Mutations in a nanobody designed against an AtuA-like ferredoxin-fold protein

The target was an AtuA-like ferredoxin-fold domain-containing protein, possibly a single domain of it, with the sequence: MSDVLLCDYAHARAGDKGNILSVAVFAYDPEHYAWLARELTVERVAGCLAHRRIGTVRRFELPNLSGLNFVVENALEGGVNASPGIDRHGKSLSYALLDLRLPAPS

The starting nanobody, numbered sequentially rather than by an antibody scheme, was: DVQLQESGGGLVQAGGSLRLSCAASGSVSSFEVLGWWRQAPGKEREFVARILDEDEPRLADSVKGRFTISIDSAENTLALQMNRLKPEDTAVYYCFARQQKTYWGQGTQVTVSS

All structures were computer models, and every effect on binding was predicted from them rather than measured.

The first candidate carried L52M in CDR2. The starting design had no reliable placement on the target, so no contacts could be assigned to L52. Predicted binding was essentially unchanged, and the mutation was not kept. The methionine only grazed target H11, A12 and R13, apparently too lightly to matter.

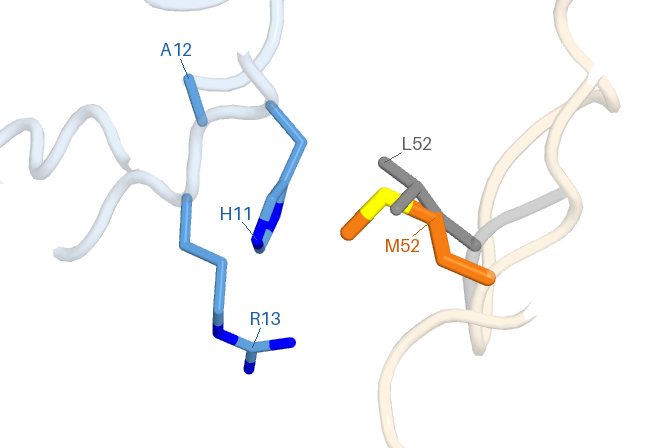
L52M near target H11, A12 and R13, with the old side chain gray, the new one orange and target residues blue. These views use one predicted model apiece and draw its polar contacts as dashes; the description keeps to bonds found in a majority of the models.

The next candidate made T102I in CDR3 of the starting design, where the threonine likewise had no assignable partner. This was expected to hurt binding and was set aside. The complex remained uncertain, leaving no contacts to explain the loss.

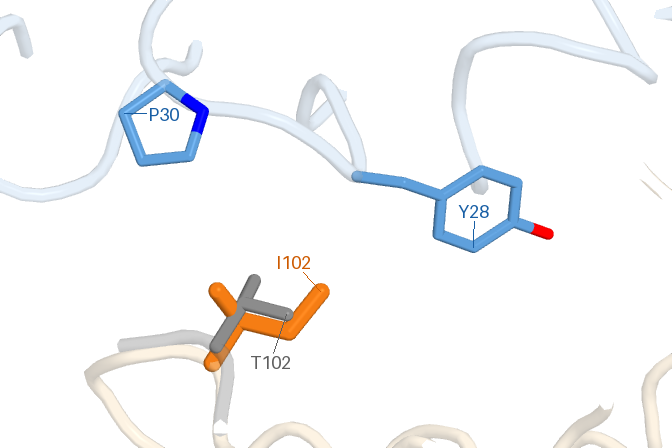
T102I with target Y28 and P30.

L52R/R98Y changed CDR2 and CDR3 together, again at residues with no established contacts. Predicted binding was greatly improved, and this became the best design so far. Nanobody Y98 packed against target H11, on a strand, and Y28, in a loop, and formed a hydrogen bond to H11, whereas R52 made no consistent contact. Tyrosine offers both a flat ring and a hydroxyl, which plausibly suited these aromatic, polar partners. The contacts pointed to Y98, although the paired mutations could not be credited separately.

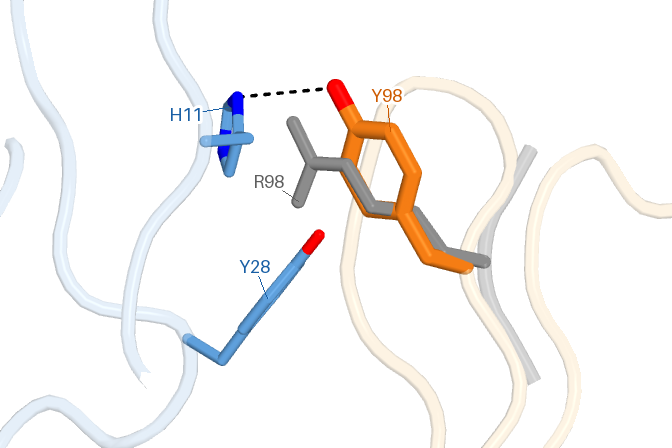
R98Y with target H11 and Y28, the old binder superposed on the new pose.

On that background, R58A/Y98L removed both the CDR2 arginine that formed a salt bridge with target D8 and the tyrosine that engaged H11 and Y28. The pair was computed to be unfavorable and was dropped. A58 scarcely reached D8, and L98 still packed on H11 but lost Y28 and the hydrogen bond. A new salt bridge from nanobody E32 to target R13 apparently did not compensate. Either mutation, or both, could have been responsible.

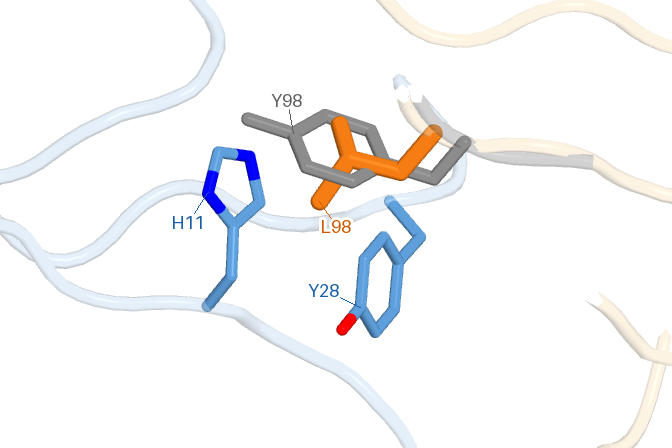
Y98L with target H11 and Y28.

R50V replaced another CDR2 arginine that formed a salt bridge with D8, a helical residue of the target. Predicted binding was sharply reduced, and the nanobody could no longer be placed with confidence. A short, uncharged valine cannot pair with a carboxylate, which suggested that this salt bridge helped anchor the complex.

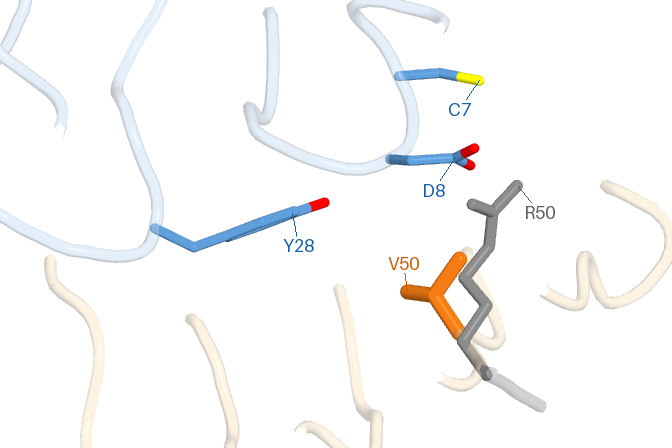
R50V with target C7, D8 and Y28.

In the best design so far, T102 lay in slight contact with target Y28, and the next candidate tested T102Y. This was expected to hurt binding badly. No dependable complex emerged, possibly because there was too little room for a large ring beside the target loop.

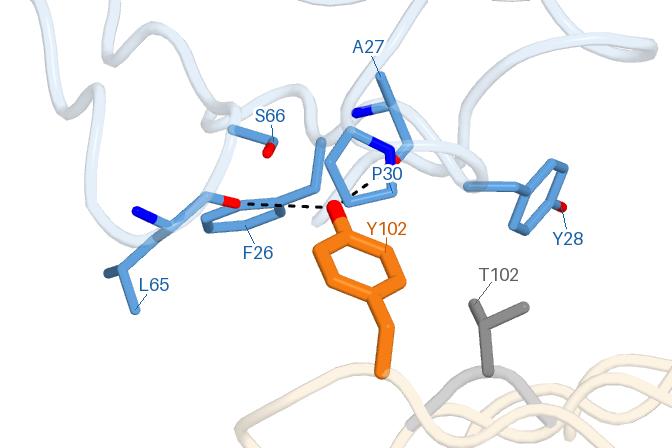
T102Y with target F26, A27, Y28, P30, L65 and S66.

R50M exchanged the arginine paired with target D8 for a long but neutral side chain. Predicted binding was reduced, and R50 was retained. M50 brushed target C7 and D8, while nanobody R52 gained a hydrogen bond to target Y28 and R58 packed against C7. Methionine's milder penalty relative to valine suggested that length preserved some of the fit, but that the position also needed positive charge.

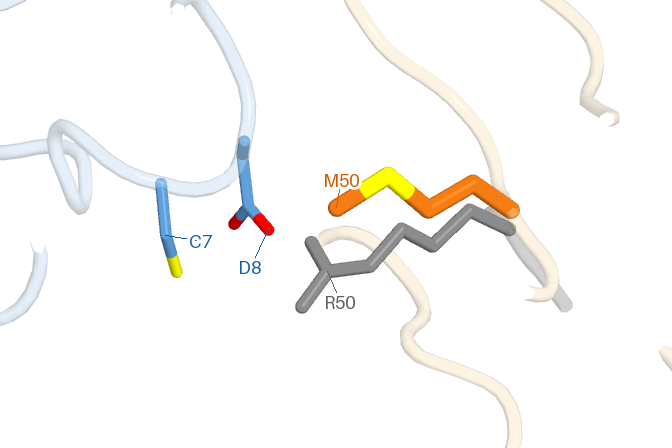
R50M with target C7 and D8.

Y98H put a smaller aromatic ring in place of the tyrosine that packed on target H11 and Y28 and hydrogen-bonded to H11. The mutation was computed to be strongly unfavorable, and the binding geometry became uncertain. Aromatic character alone seemed insufficient, perhaps because the shorter, more polar histidine could not span both target residues.

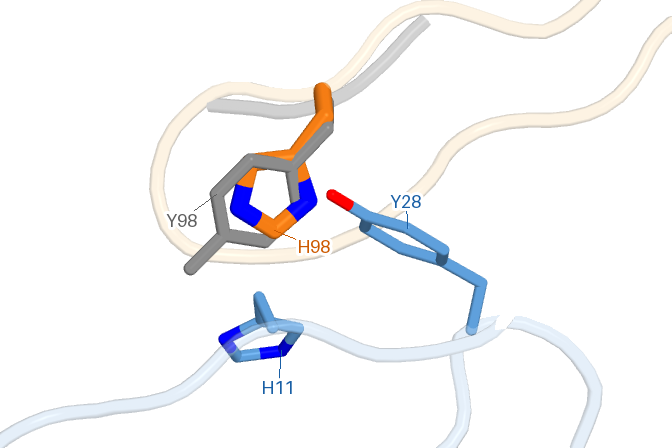
Y98H with target H11 and Y28, the variant superposed on the earlier design's pose.

D53N neutralized a CDR2 aspartate that had no persistent contact with the target. Predicted binding was improved, and the mutation joined L52R/R98Y in the best design so far. N53 also stayed clear of the target, so contacts did not explain the gain. Removing a negative charge from the loop that faced target D8 may have helped indirectly.

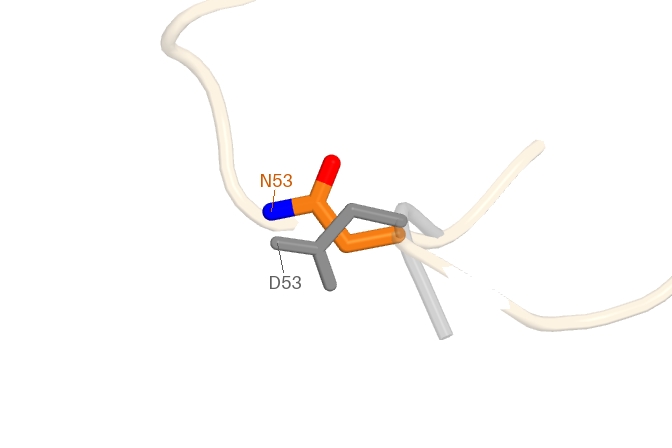
D53N, with no target residue close enough to be drawn.

Y98Q/T102M then altered two CDR3 residues, the tyrosine packed against target H11 and Y28 and the threonine at the edge of Y28. Together they were expected to hurt binding severely, and neither was kept. The candidate had no well-defined position on the target. Loss of the ring and added bulk at 102 were both plausible causes, which this pair could not distinguish.

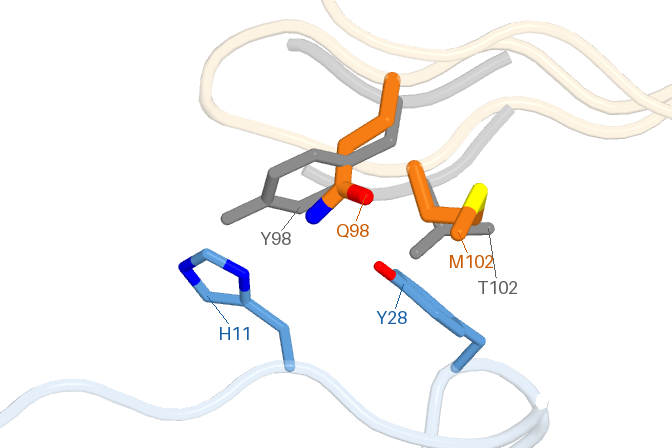
Y98Q/T102M with target H11 and Y28, the variant superposed on the earlier design's pose.

T102S removed just a methyl group from the threonine that lightly touched target Y28. The change was computed to be highly favorable, making L52R/D53N/R98Y/T102S the best design so far. S102 formed a hydrogen bond to the backbone of Y28. Without the branch, the hydroxyl could probably approach the loop more closely, an interpretation consistent with the poorer predictions for the bulkier isoleucine and tyrosine.

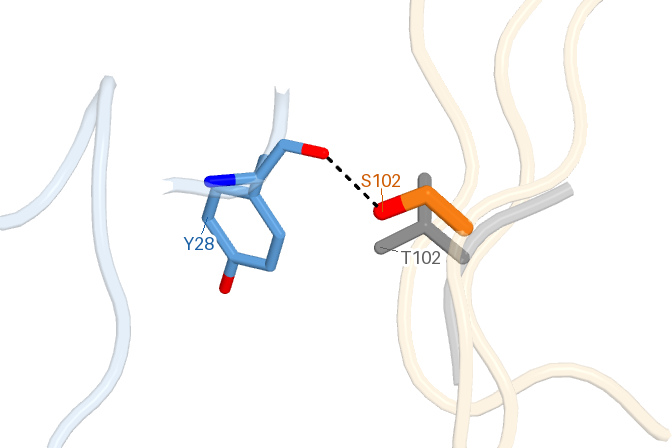
T102S with target Y28.

The following candidate carried R58Y/Y98S. R58 had packed against target D8 and formed a salt bridge with it, while also lying near the like-charged target R101, and Y98 had rested on H11 and Y28. Predicted binding was greatly reduced, with no trustworthy model of the complex. Any relief of repulsion from R101 was presumably outweighed by the loss of the salt bridge, the ring at 98, or both.

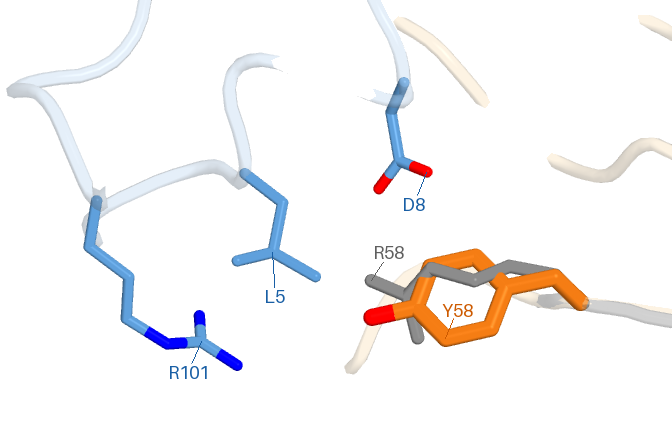
R58Y with target L5, D8 and R101, the variant superposed on the earlier design's pose.

S29L introduced a hydrophobic side chain in CDR1, where the serine had no regular target partner. It left predicted binding about the same and was not adopted. The leucine found no partner either, suggesting that this position lay outside the interface.

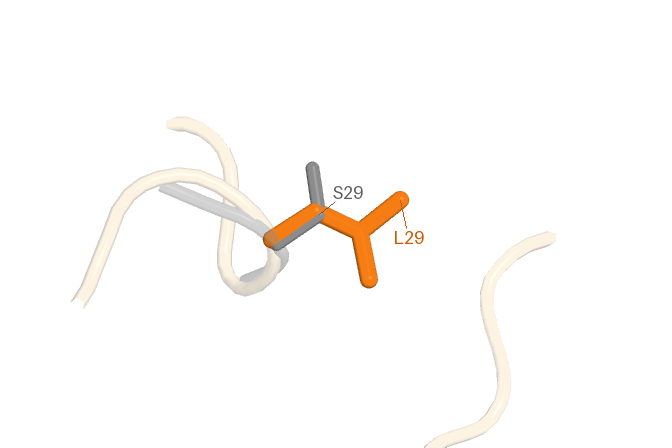
S29L, with no target residue near enough to be drawn.

S102M replaced the serine that hydrogen-bonded to the backbone of target Y28. This was computed to be very unfavorable, and the nanobody lost its well-defined placement. Methionine is larger and has no hydroxyl, so the result supported the inference that this site required a small polar residue.

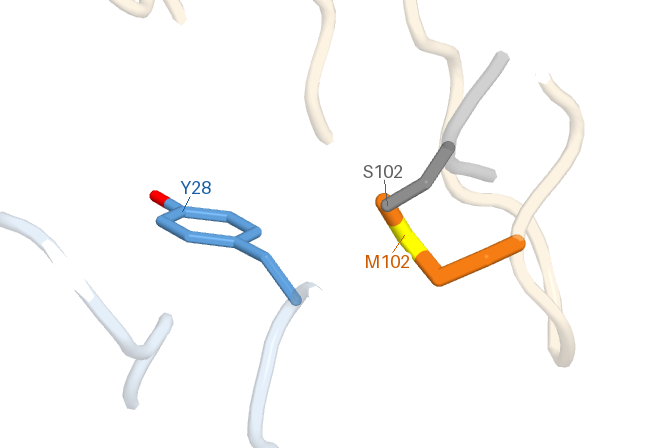
S102M with target Y28.

P57I/Q100D changed a CDR2 residue and a CDR3 residue, neither of which made a lasting target contact. Predicted binding was effectively unchanged, and the best design so far stood. Both new side chains also remained off the target. Elsewhere, Y98 gained a hydrogen bond to target H11 and R58 lost its packing against D8, small adjustments that may have offset each other.

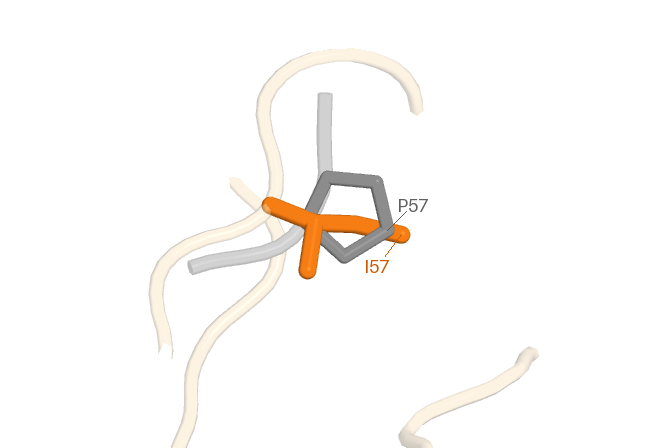
P57I, with no target residue close enough to be drawn.

Y98Q was next tested alone, removing the ring that lay against target H11 and Y28. It was expected to hurt binding greatly and was discarded. The nanobody shifted, and Q98 hydrogen-bonded to the backbone of target A27. Nanobody E32 gained a hydrogen bond to H11 and a salt bridge with R13, and V33 packed on H11. However, framework W37 lost its packing against target Y9 and H32, and framework E44 lost its packing against H32. The tyrosine therefore appeared to hold an orientation that let the framework engage, and the new polar contacts were a poor substitute.

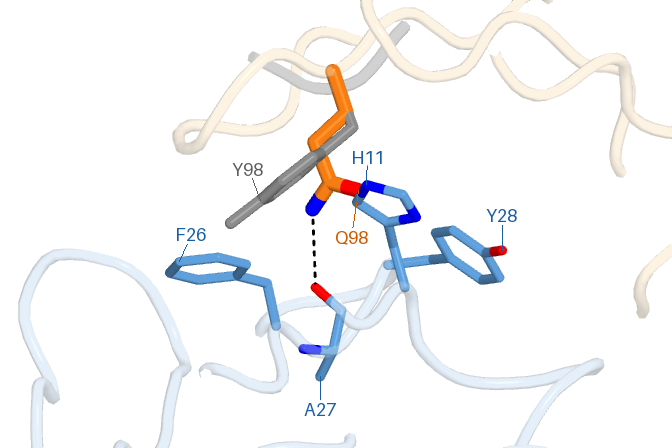
Y98Q with target H11, F26, A27 and Y28, the old binder superposed on the new pose.

R58N shortened and neutralized the arginine that packed and formed a salt bridge with target D8 while sitting near target R101. Predicted binding was reduced, so R58 stayed. N58 made a hydrogen bond to D8, and Y98 gained one to H11. The charge pairing and packing of arginine were probably worth more than these neutral interactions, even with a like charge nearby.

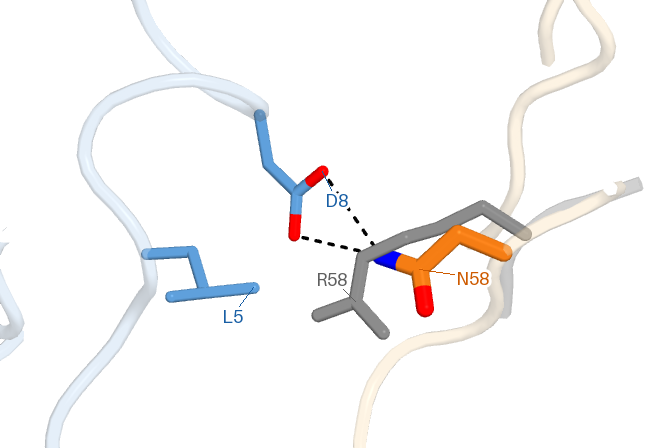
R58N with target L5 and D8.

The best design overall carried L52R/D53N/R98Y/T102S. Its predicted binding was greatly improved over the start, and its interface was modelled with confidence. Its sequence was: DVQLQESGGGLVQAGGSLRLSCAASGSVSSFEVLGWWRQAPGKEREFVARIRNEDEPRLADSVKGRFTISIDSAENTLALQMNRLKPEDTAVYYCFAYQQKSYWGQGTQVTVSS

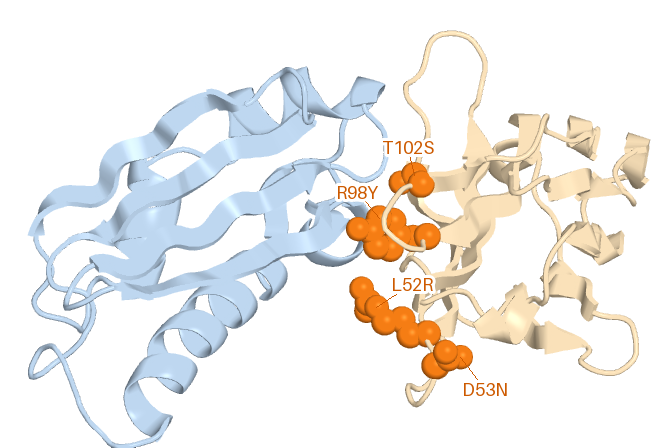
The final complex, with the target pale blue, the nanobody pale orange and the side chains that differ from the start as orange spheres.

Much of the modelled interface came from the nanobody framework, which was never mutated, so its role was inferred from contacts alone. W37 packed against target Y9, Y28 and H32, and F47 lay against D8 and Y9, with a backbone hydrogen bond to Y9. E44 packed on H32, P105 and S106 and made a main-chain hydrogen bond with S106. R45 formed a salt bridge with target D29 and a backbone hydrogen bond to H32, while D61 paired with target R101. W104 rested on D29, and F96 of CDR3 added packing against Y28.

Around this aromatic and charged framework surface, the predictions favored arginine at nanobody positions 50 and 58 to pair with target D8, tyrosine at 98 to span H11 and Y28, and a small serine at 102 to reach the Y28 backbone. They also preferred asparagine to aspartate at 53, without a direct contact to account for it, and showed little response to the mutations tried at 29, 57 and 100. They argued against neutralizing either arginine facing D8, replacing Y98 with a smaller or non-aromatic residue, and adding bulk at 102.